Target, a DUF2190 family protein: MAKNQRYTHNRHISLTAPAGGAVSGNPYKIGQYVGVAQTSAAAGEKFTLWLDGSYDLTVTGTLTEGQAVYITGANALTATATGNYPFGVANAAKGTGSGVVEVAPFGKITNTAAL

Starting antibody Fv, with heavy (HC) and light (LC) chains each numbered sequentially: VH: QVQLQESGPGLVAPSQSLSITCTVSGFSLTDKTVNWVRQPPGKGLEWLGMILRHGNPEYNSALKSRLSISKDNSKSQVFLKMNSLHTDDTARYYCARSFIVGMAYWGQGTTVTVSS VL: DIVLTQSPASLSASVGETVTITCRASGNIHRYLAWYQQKQGKSPQLLVYYADRLKDGVPSRFSGSGSGTQYSLKINSLQPDDFGSYYCQHTFSSYTFGGGTKLEIK

Computed backbone of the complex, before any changes:
Amino acid sequence: MAKNQRYTHNRHISLTAPAGGAVSGNPYKIGQYVGVAQTSAAAGEKFTLWLDGSYDLTVTGTLTEGQAVYITGANALTATATGNYPFGVANAAKGTGSGVVEVAPFGKITNTAAL
Amino acid sequence: QVQLQESGPGLVAPSQSLSITCTVSGFSLTDKTVNWVRQPPGKGLEWLGMILRHGNPEYNSALKSRLSISKDNSKSQVFLKMNSLHTDDTARYYCARSFIVGMAYWGQGTTVTVSS
Amino acid sequence: DIVLTQSPASLSASVGETVTITCRASGNIHRYLAWYQQKQGKSPQLLVYYADRLKDGVPSRFSGSGSGTQYSLKINSLQPDDFGSYYCQHTFSSYTFGGGTKLEIK
């Protein structure tokens, strides 16, 4: 174990809630972190974001199993890549429109700008 | 027991400045966001601004040129200053702590009258 | 800035009736909406947050609903204690309140 190691795992992280606040169970992008809120907090207060696992989340658009899911600037999930950030993958197919599907977040992304 | 208590001047002349203090207990200002809201007599609620845990204020855009929100974490106090007062600034002034969405803990408010 | 239009501005109802108050946003507020009750001479009290979640201690005859730009507060079986003013507020961006709804006894 390296002497400078702070934690052996980083499955969740304490972050500052964005504008509007953080609501438990919702997806969020905070800088380069993408995940699902474990706790709720008012804007500017600490909340916990899960970076791994899978969650039943509402996504707009048609998805096939294993397809990439994207997150908008308003923290909504979509099948549409253009103008959005990578979020994770769909663990199951979903038809058109808005609906619930199991999604596995990437946890950390390299994108500093929307696609 | 979360409590907030406003203390203000009561009567202030036009063109002067308003200073109101919110004293809080039952929580730390290093952890929570506090808001300022006012209500003119017989009228609705108007959000003035808030101060985040790290001391960063956010303001109502229509009033921000006249507002200053600050705090002293060690004294558990939040401060509202408003410059260039008008008679239209007559209102009951509240401080309130943020909840997840909205504000769940309110002071009783303090009335400020702007009059010659 | 996203503005909230609350309707009706005033409303008369009898004890036992069911009423609905609406709040329309000028842009999508993504369910970041709260409802408050204010009785005359008192501080506002939070009833509902995140569009449809009831604050602890609030009677179950209150319920919120909506998404996008359209939100409602419903009060079933009005009680004498329910008369007063009601406000919506969004916290998505500008923290704006609606204009209020005064609920009066008929």

Every structure and binding effect here comes from computation, not experiment.

Round 1 changes LC Y to S at position 32, T to H at 91 and F to Y at 92, for a large predicted loss in affinity. Originally, LC Y32 rests against target G20 and hydrogen-bonds to target Y28, LC T91 shares a backbone hydrogen bond with that glycine, and LC F92 covers target A74. The variant cannot be placed reliably, so the damage cannot be traced to one substitution.

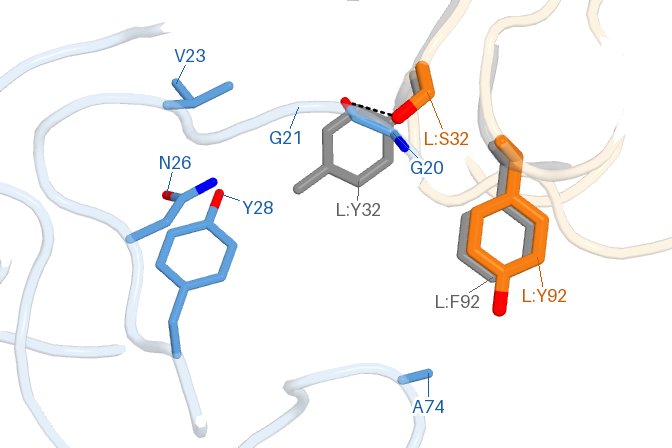
LC Y to S at 32 and F to Y at 92 near target G20, Y28 and A74, with old side chains gray, new ones orange and target residues blue. Throughout, dashed lines are the polar contacts of just the one model drawn; the description keeps to bonds found in a majority of the models.

Given HC F to R at position 99 and I to L at 100 in round 2, the model would expect greatly diminished binding. HC F99 only grazes target A42, while HC I100 leans on target S40. The new binding geometry is too uncertain to explain the loss.

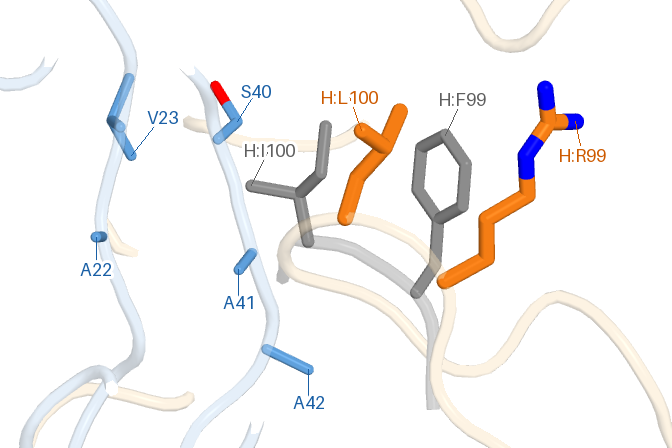
HC F to R at 99 and I to L at 100 near target S40 and A42.

Round 3, LC Y to T at position 32, is predicted to bind worse than the running best. Threonine still touches target G20 but loses the hydrogen bond to target Y28, probably because its hydroxyl cannot reach as far.

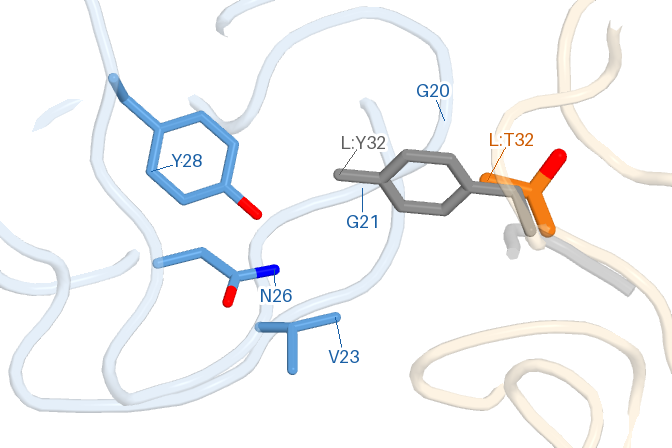
LC Y to T at 32 near target G20 and Y28.

Round 4, LC Y to L at position 32, brings a computed loss in affinity. Again the target G20 contact survives and the bond to target Y28 goes, suggesting that hydrophobic bulk alone cannot replace this tyrosine.

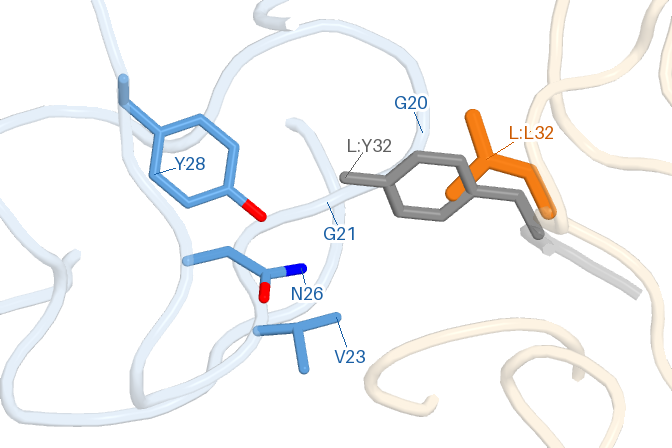
LC Y to L at 32 near target G20 and Y28.

Given round 5's HC R to L at position 53, HC F to Y at 99 and LC R to Y at 53, expected binding is diminished. HC R53 hydrogen-bonds to target T16 and the G44 backbone, whereas leucine only lies against target G44 and E45. The other two positions remain marginal, and HC T33 trades its bond to target A43 for another to E45. The arginine's bonds may outweigh repulsion from nearby target K46, though this round does not isolate them.

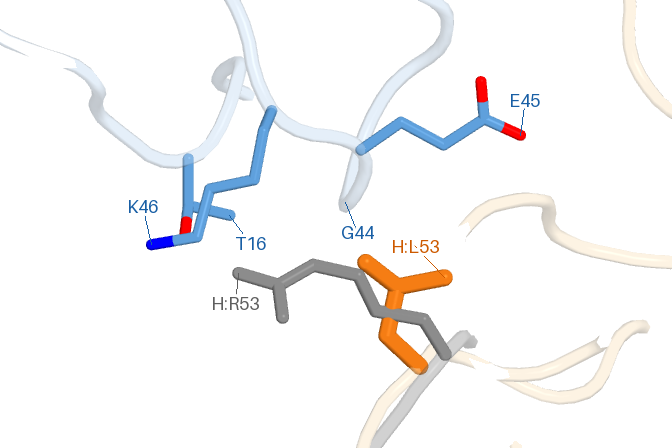
HC R to L at 53 near target T16, G44, E45 and K46.

Round 6, HC D to G at position 31 with LC Y to H at 32, is predicted to bind far worse than the running best. HC D31 hardly reaches target E45, so the already sensitive LC Y32 is the likelier cause, but there is no dependable structure to check.

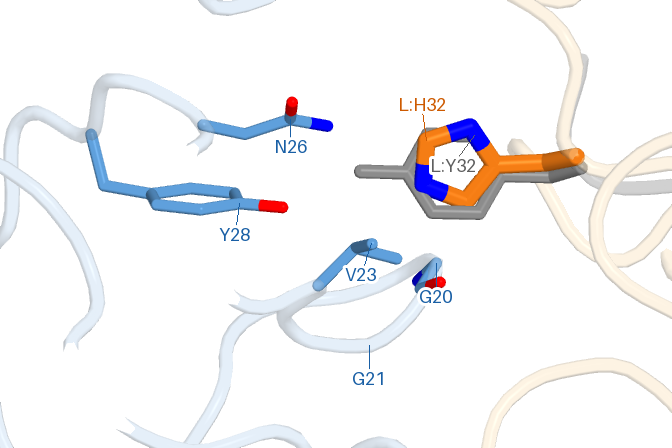
LC Y to H at 32 near target G20 and Y28.

Round 7, HC I to K at position 100 with LC Y to I at 50, gives a predicted gain in affinity. Lysine keeps the contact with target S40, and isoleucine stays on target V23 while giving up tyrosine's hydrogen bond to target N26. Elsewhere, HC M50 and L52 settle against target A43, and the LC H30 backbone bonds to target N26. HC K32 loses its packing on target E45, and HC R53 its hold on target T16 and K46. The interface may be seating itself better overall, but neither substitution can be credited alone. Both carry forward.

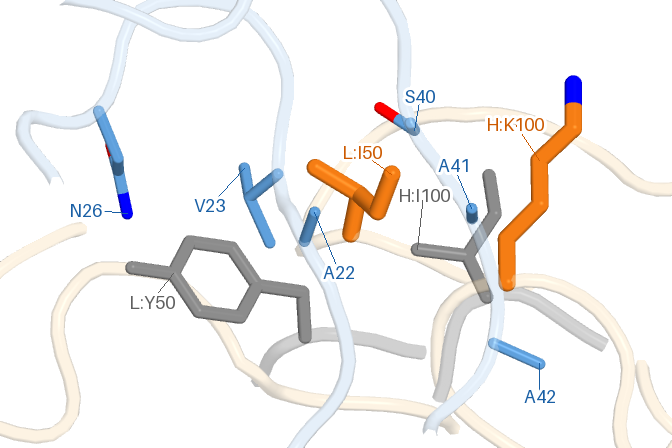
HC I to K at 100 and LC Y to I at 50 near target V23, N26 and S40.

Given round 8's HC L to V at position 52, LC H to Y at 30 and LC F to Y at 92, the model would expect greatly improved binding. HC V52 keeps target G44 but lets go of A43. LC Y30 retains the backbone bond to target N26 and adds packing against target A76. LC Y92 replaces packing on target A74 with a hydrogen bond to its backbone, plausibly through the added hydroxyl. Their shares of the gain are unknown, and all three join the running best.

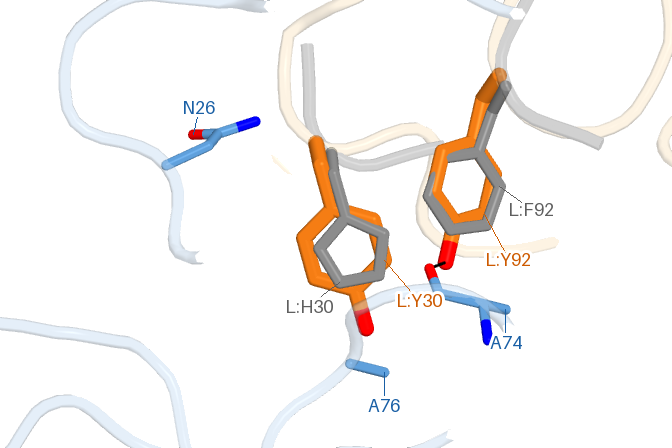
LC H to Y at 30 and F to Y at 92 near target N26, A74 and A76.

Round 9, with HC T to H at position 33, HC M to L at 50 and LC T to A at 91, is predicted to bind far worse than the running best. Beforehand, HC T33 hydrogen-bonds to target A43 and E45, HC M50 touches target A19 and A43, and LC T91 bonds to the target G20 backbone. Losing the threonine hydroxyls could matter, but the variant's placement is unreliable.

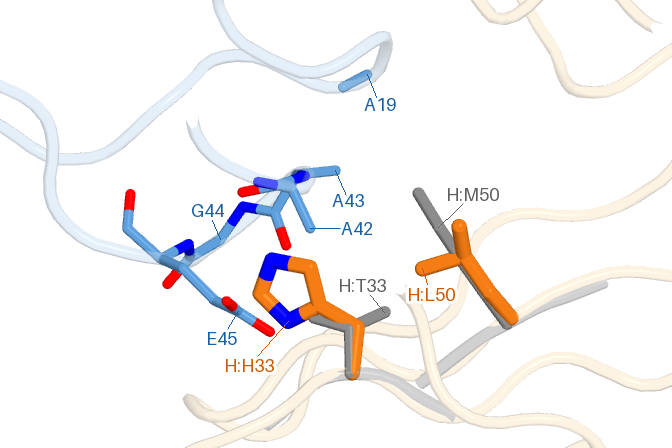
HC T to H at 33 and M to L at 50, overlaid on the earlier pose, near target A19, A43 and E45.

Round 10, HC T to S at position 33 with LC Y to F at 32, shows a large computed loss in affinity. Both look conservative, yet phenylalanine lacks the hydroxyl of LC Y32, which now bonds to target Y28 and the G21 backbone. Serine's missing methyl may also count, and no trustworthy pose separates the two.

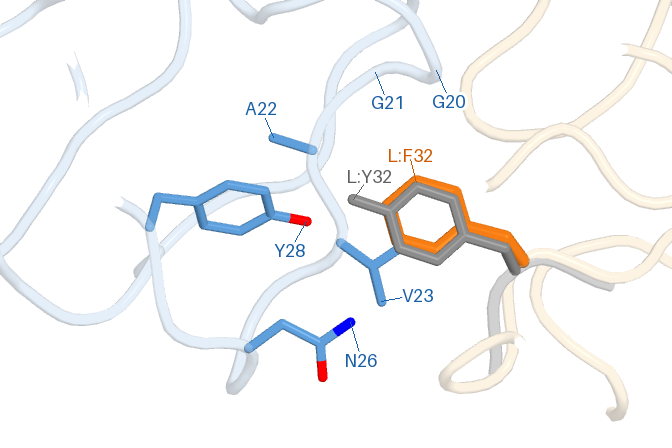
LC Y to F at 32 near target G21, V23 and Y28.

Given LC I to D at position 50 in round 11, expected binding is improved. Aspartate keeps the target V23 contact and adds a hydrogen bond to target S40. HC K100 also gains a bond to that serine's backbone, and HC R53 recovers target T16. A short hydrogen-bond acceptor seems to suit this partly polar spot, and it carries forward.

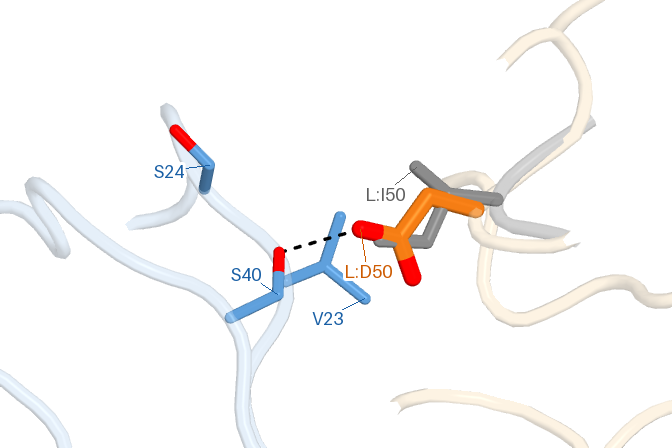
LC I to D at 50 near target V23, S24 and S40.

Round 12, HC T to D at position 33, is predicted to bind far worse than the running best. Threonine can donate a hydrogen bond to the target A43 backbone, whereas aspartate cannot and would bring negative charge near target E45. Without a reliable pose, this remains an inference.

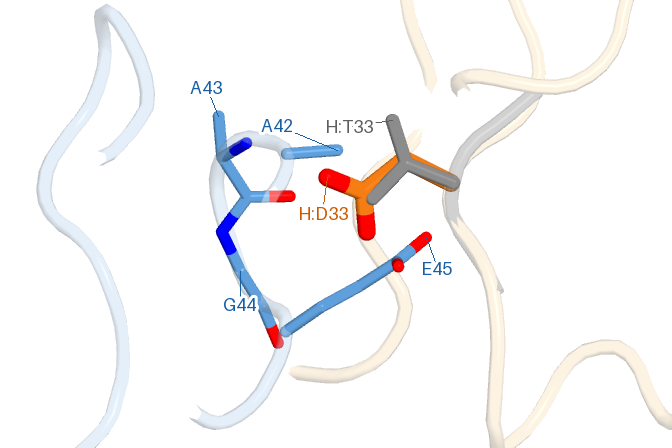
HC T to D at 33, overlaid on the earlier pose, near target A43 and E45.

Round 13 combines HC F to I at position 99, HC K to F at 100 and LC Y to L at 30, for a large predicted loss in affinity. HC I99 loses a faint contact with target A42, while LC L30 keeps the backbone bond to target N26 and touches A76. HC F100 still meets target S40 but without lysine's hydrogen bond, and HC R53 loses target T16. Those missing bonds may explain the drop.

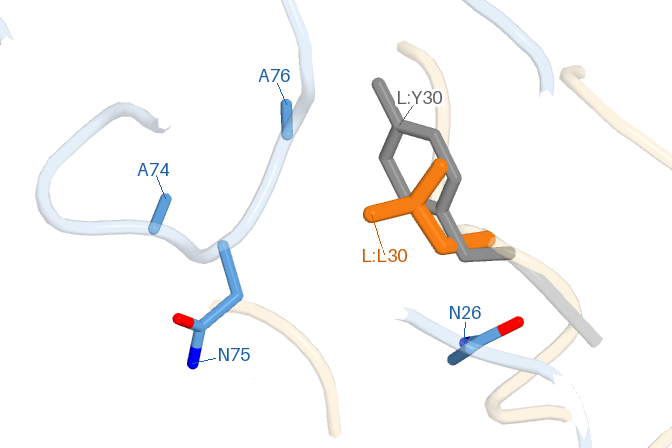
LC Y to L at 30 near target N26 and A76.

Given round 14's LC Y to M at position 32 and T to Q at 91, the model would expect diminished binding. Glutamine preserves threonine's contacts with target G20, and LC Y95 shifts its bond from target A19 to G20. Methionine covers target G20, G21 and V23 but loses the packing on Y28 and tyrosine's hydrogen bonds, which is probably the greater cost.

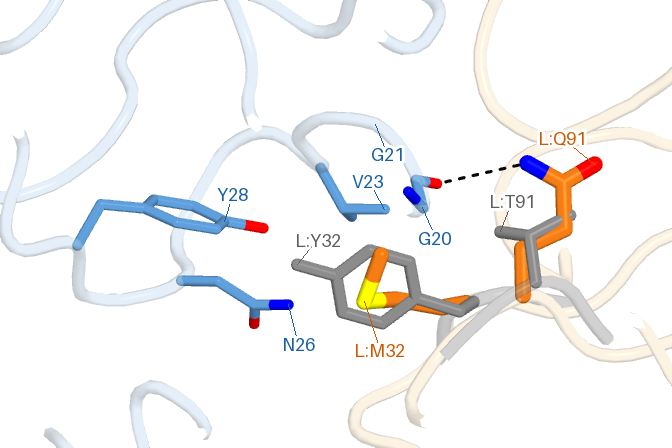
LC Y to M at 32 and T to Q at 91 near target G20, G21 and Y28.

Round 15, LC D to Y at position 50, is predicted to bind far worse than the running best. The restored tyrosine stays on target V23 but bonds to N26 instead of S40. Despite some new HC contacts, LC Y30 loses target N26, HC K100 loses its bond to target S40, and HC M50 leaves target A43. The bulky ring appears to disturb the fit of both chains.

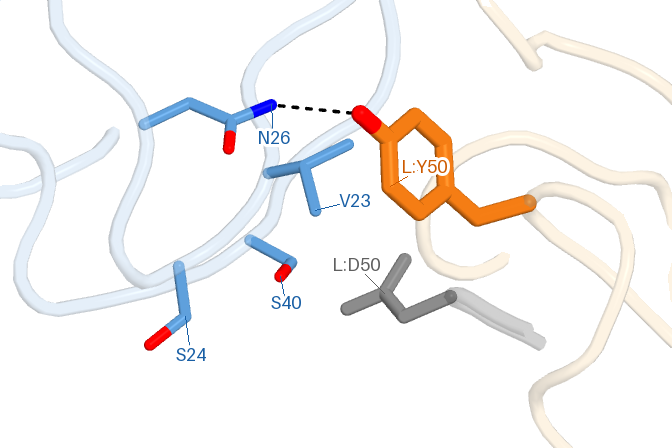
LC D to Y at 50 near target V23, N26 and S40.

Round 16, with HC D to Y at position 31, LC Y to F at 30 and LC Y to S at 32, gives a computed loss in affinity. HC Y31 remains peripheral, and LC F30 keeps the backbone bond to target N26 while touching A76. LC S32 merely brushes target V23, so losing tyrosine's network is the likeliest cause. LC R31 gains a bond to target S24, but HC R53 loses target T16 and LC T91 stops packing against target G20.

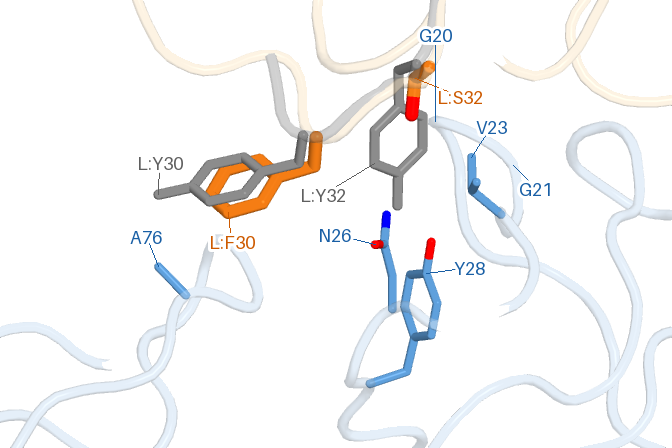
LC Y to F at 30 and Y to S at 32 near target V23, N26, Y28 and A76.

The overall best is the round 11 design, predicted to bind far better than the start, with a confidently modelled interface. It carries HC V52 and K100 plus LC Y30, D50 and Y92: VH: QVQLQESGPGLVAPSQSLSITCTVSGFSLTDKTVNWVRQPPGKGLEWLGMIVRHGNPEYNSALKSRLSISKDNSKSQVFLKMNSLHTDDTARYYCARSFKVGMAYWGQGTTVTVSS VL: DIVLTQSPASLSASVGETVTITCRASGNIYRYLAWYQQKQGKSPQLLVYDADRLKDGVPSRFSGSGSGTQYSLKINSLQPDDFGSYYCQHTYSSYTFGGGTKLEIK

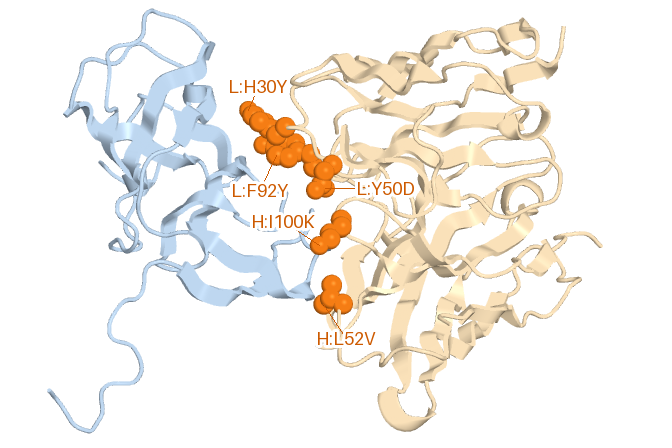
The final complex, with the target pale blue, the binder pale orange and substituted side chains as orange spheres.

The predictions favor side chains that both lie against this target's small loop residues and hydrogen-bond to them, often through the target backbone. The clearest preferences are tyrosine at LC 32, spanning target G20, G21, V23 and Y28, and a short acceptor, aspartate, at LC 50 beside target S40. They also favor small, neutral threonine at HC 33 by target A43 and E45.

With support only from combined substitutions, they favor long donors at HC 53 and 100 (arginine for target T16 and G44, lysine for target S40), a polar LC 91 for target G20, and HC V52 together with LC Y30 and Y92. They argue against replacing LC Y32, placing a bulky ring at LC 50, putting an acid at HC 33, or trading these hydrogen bonds for purely hydrophobic contact.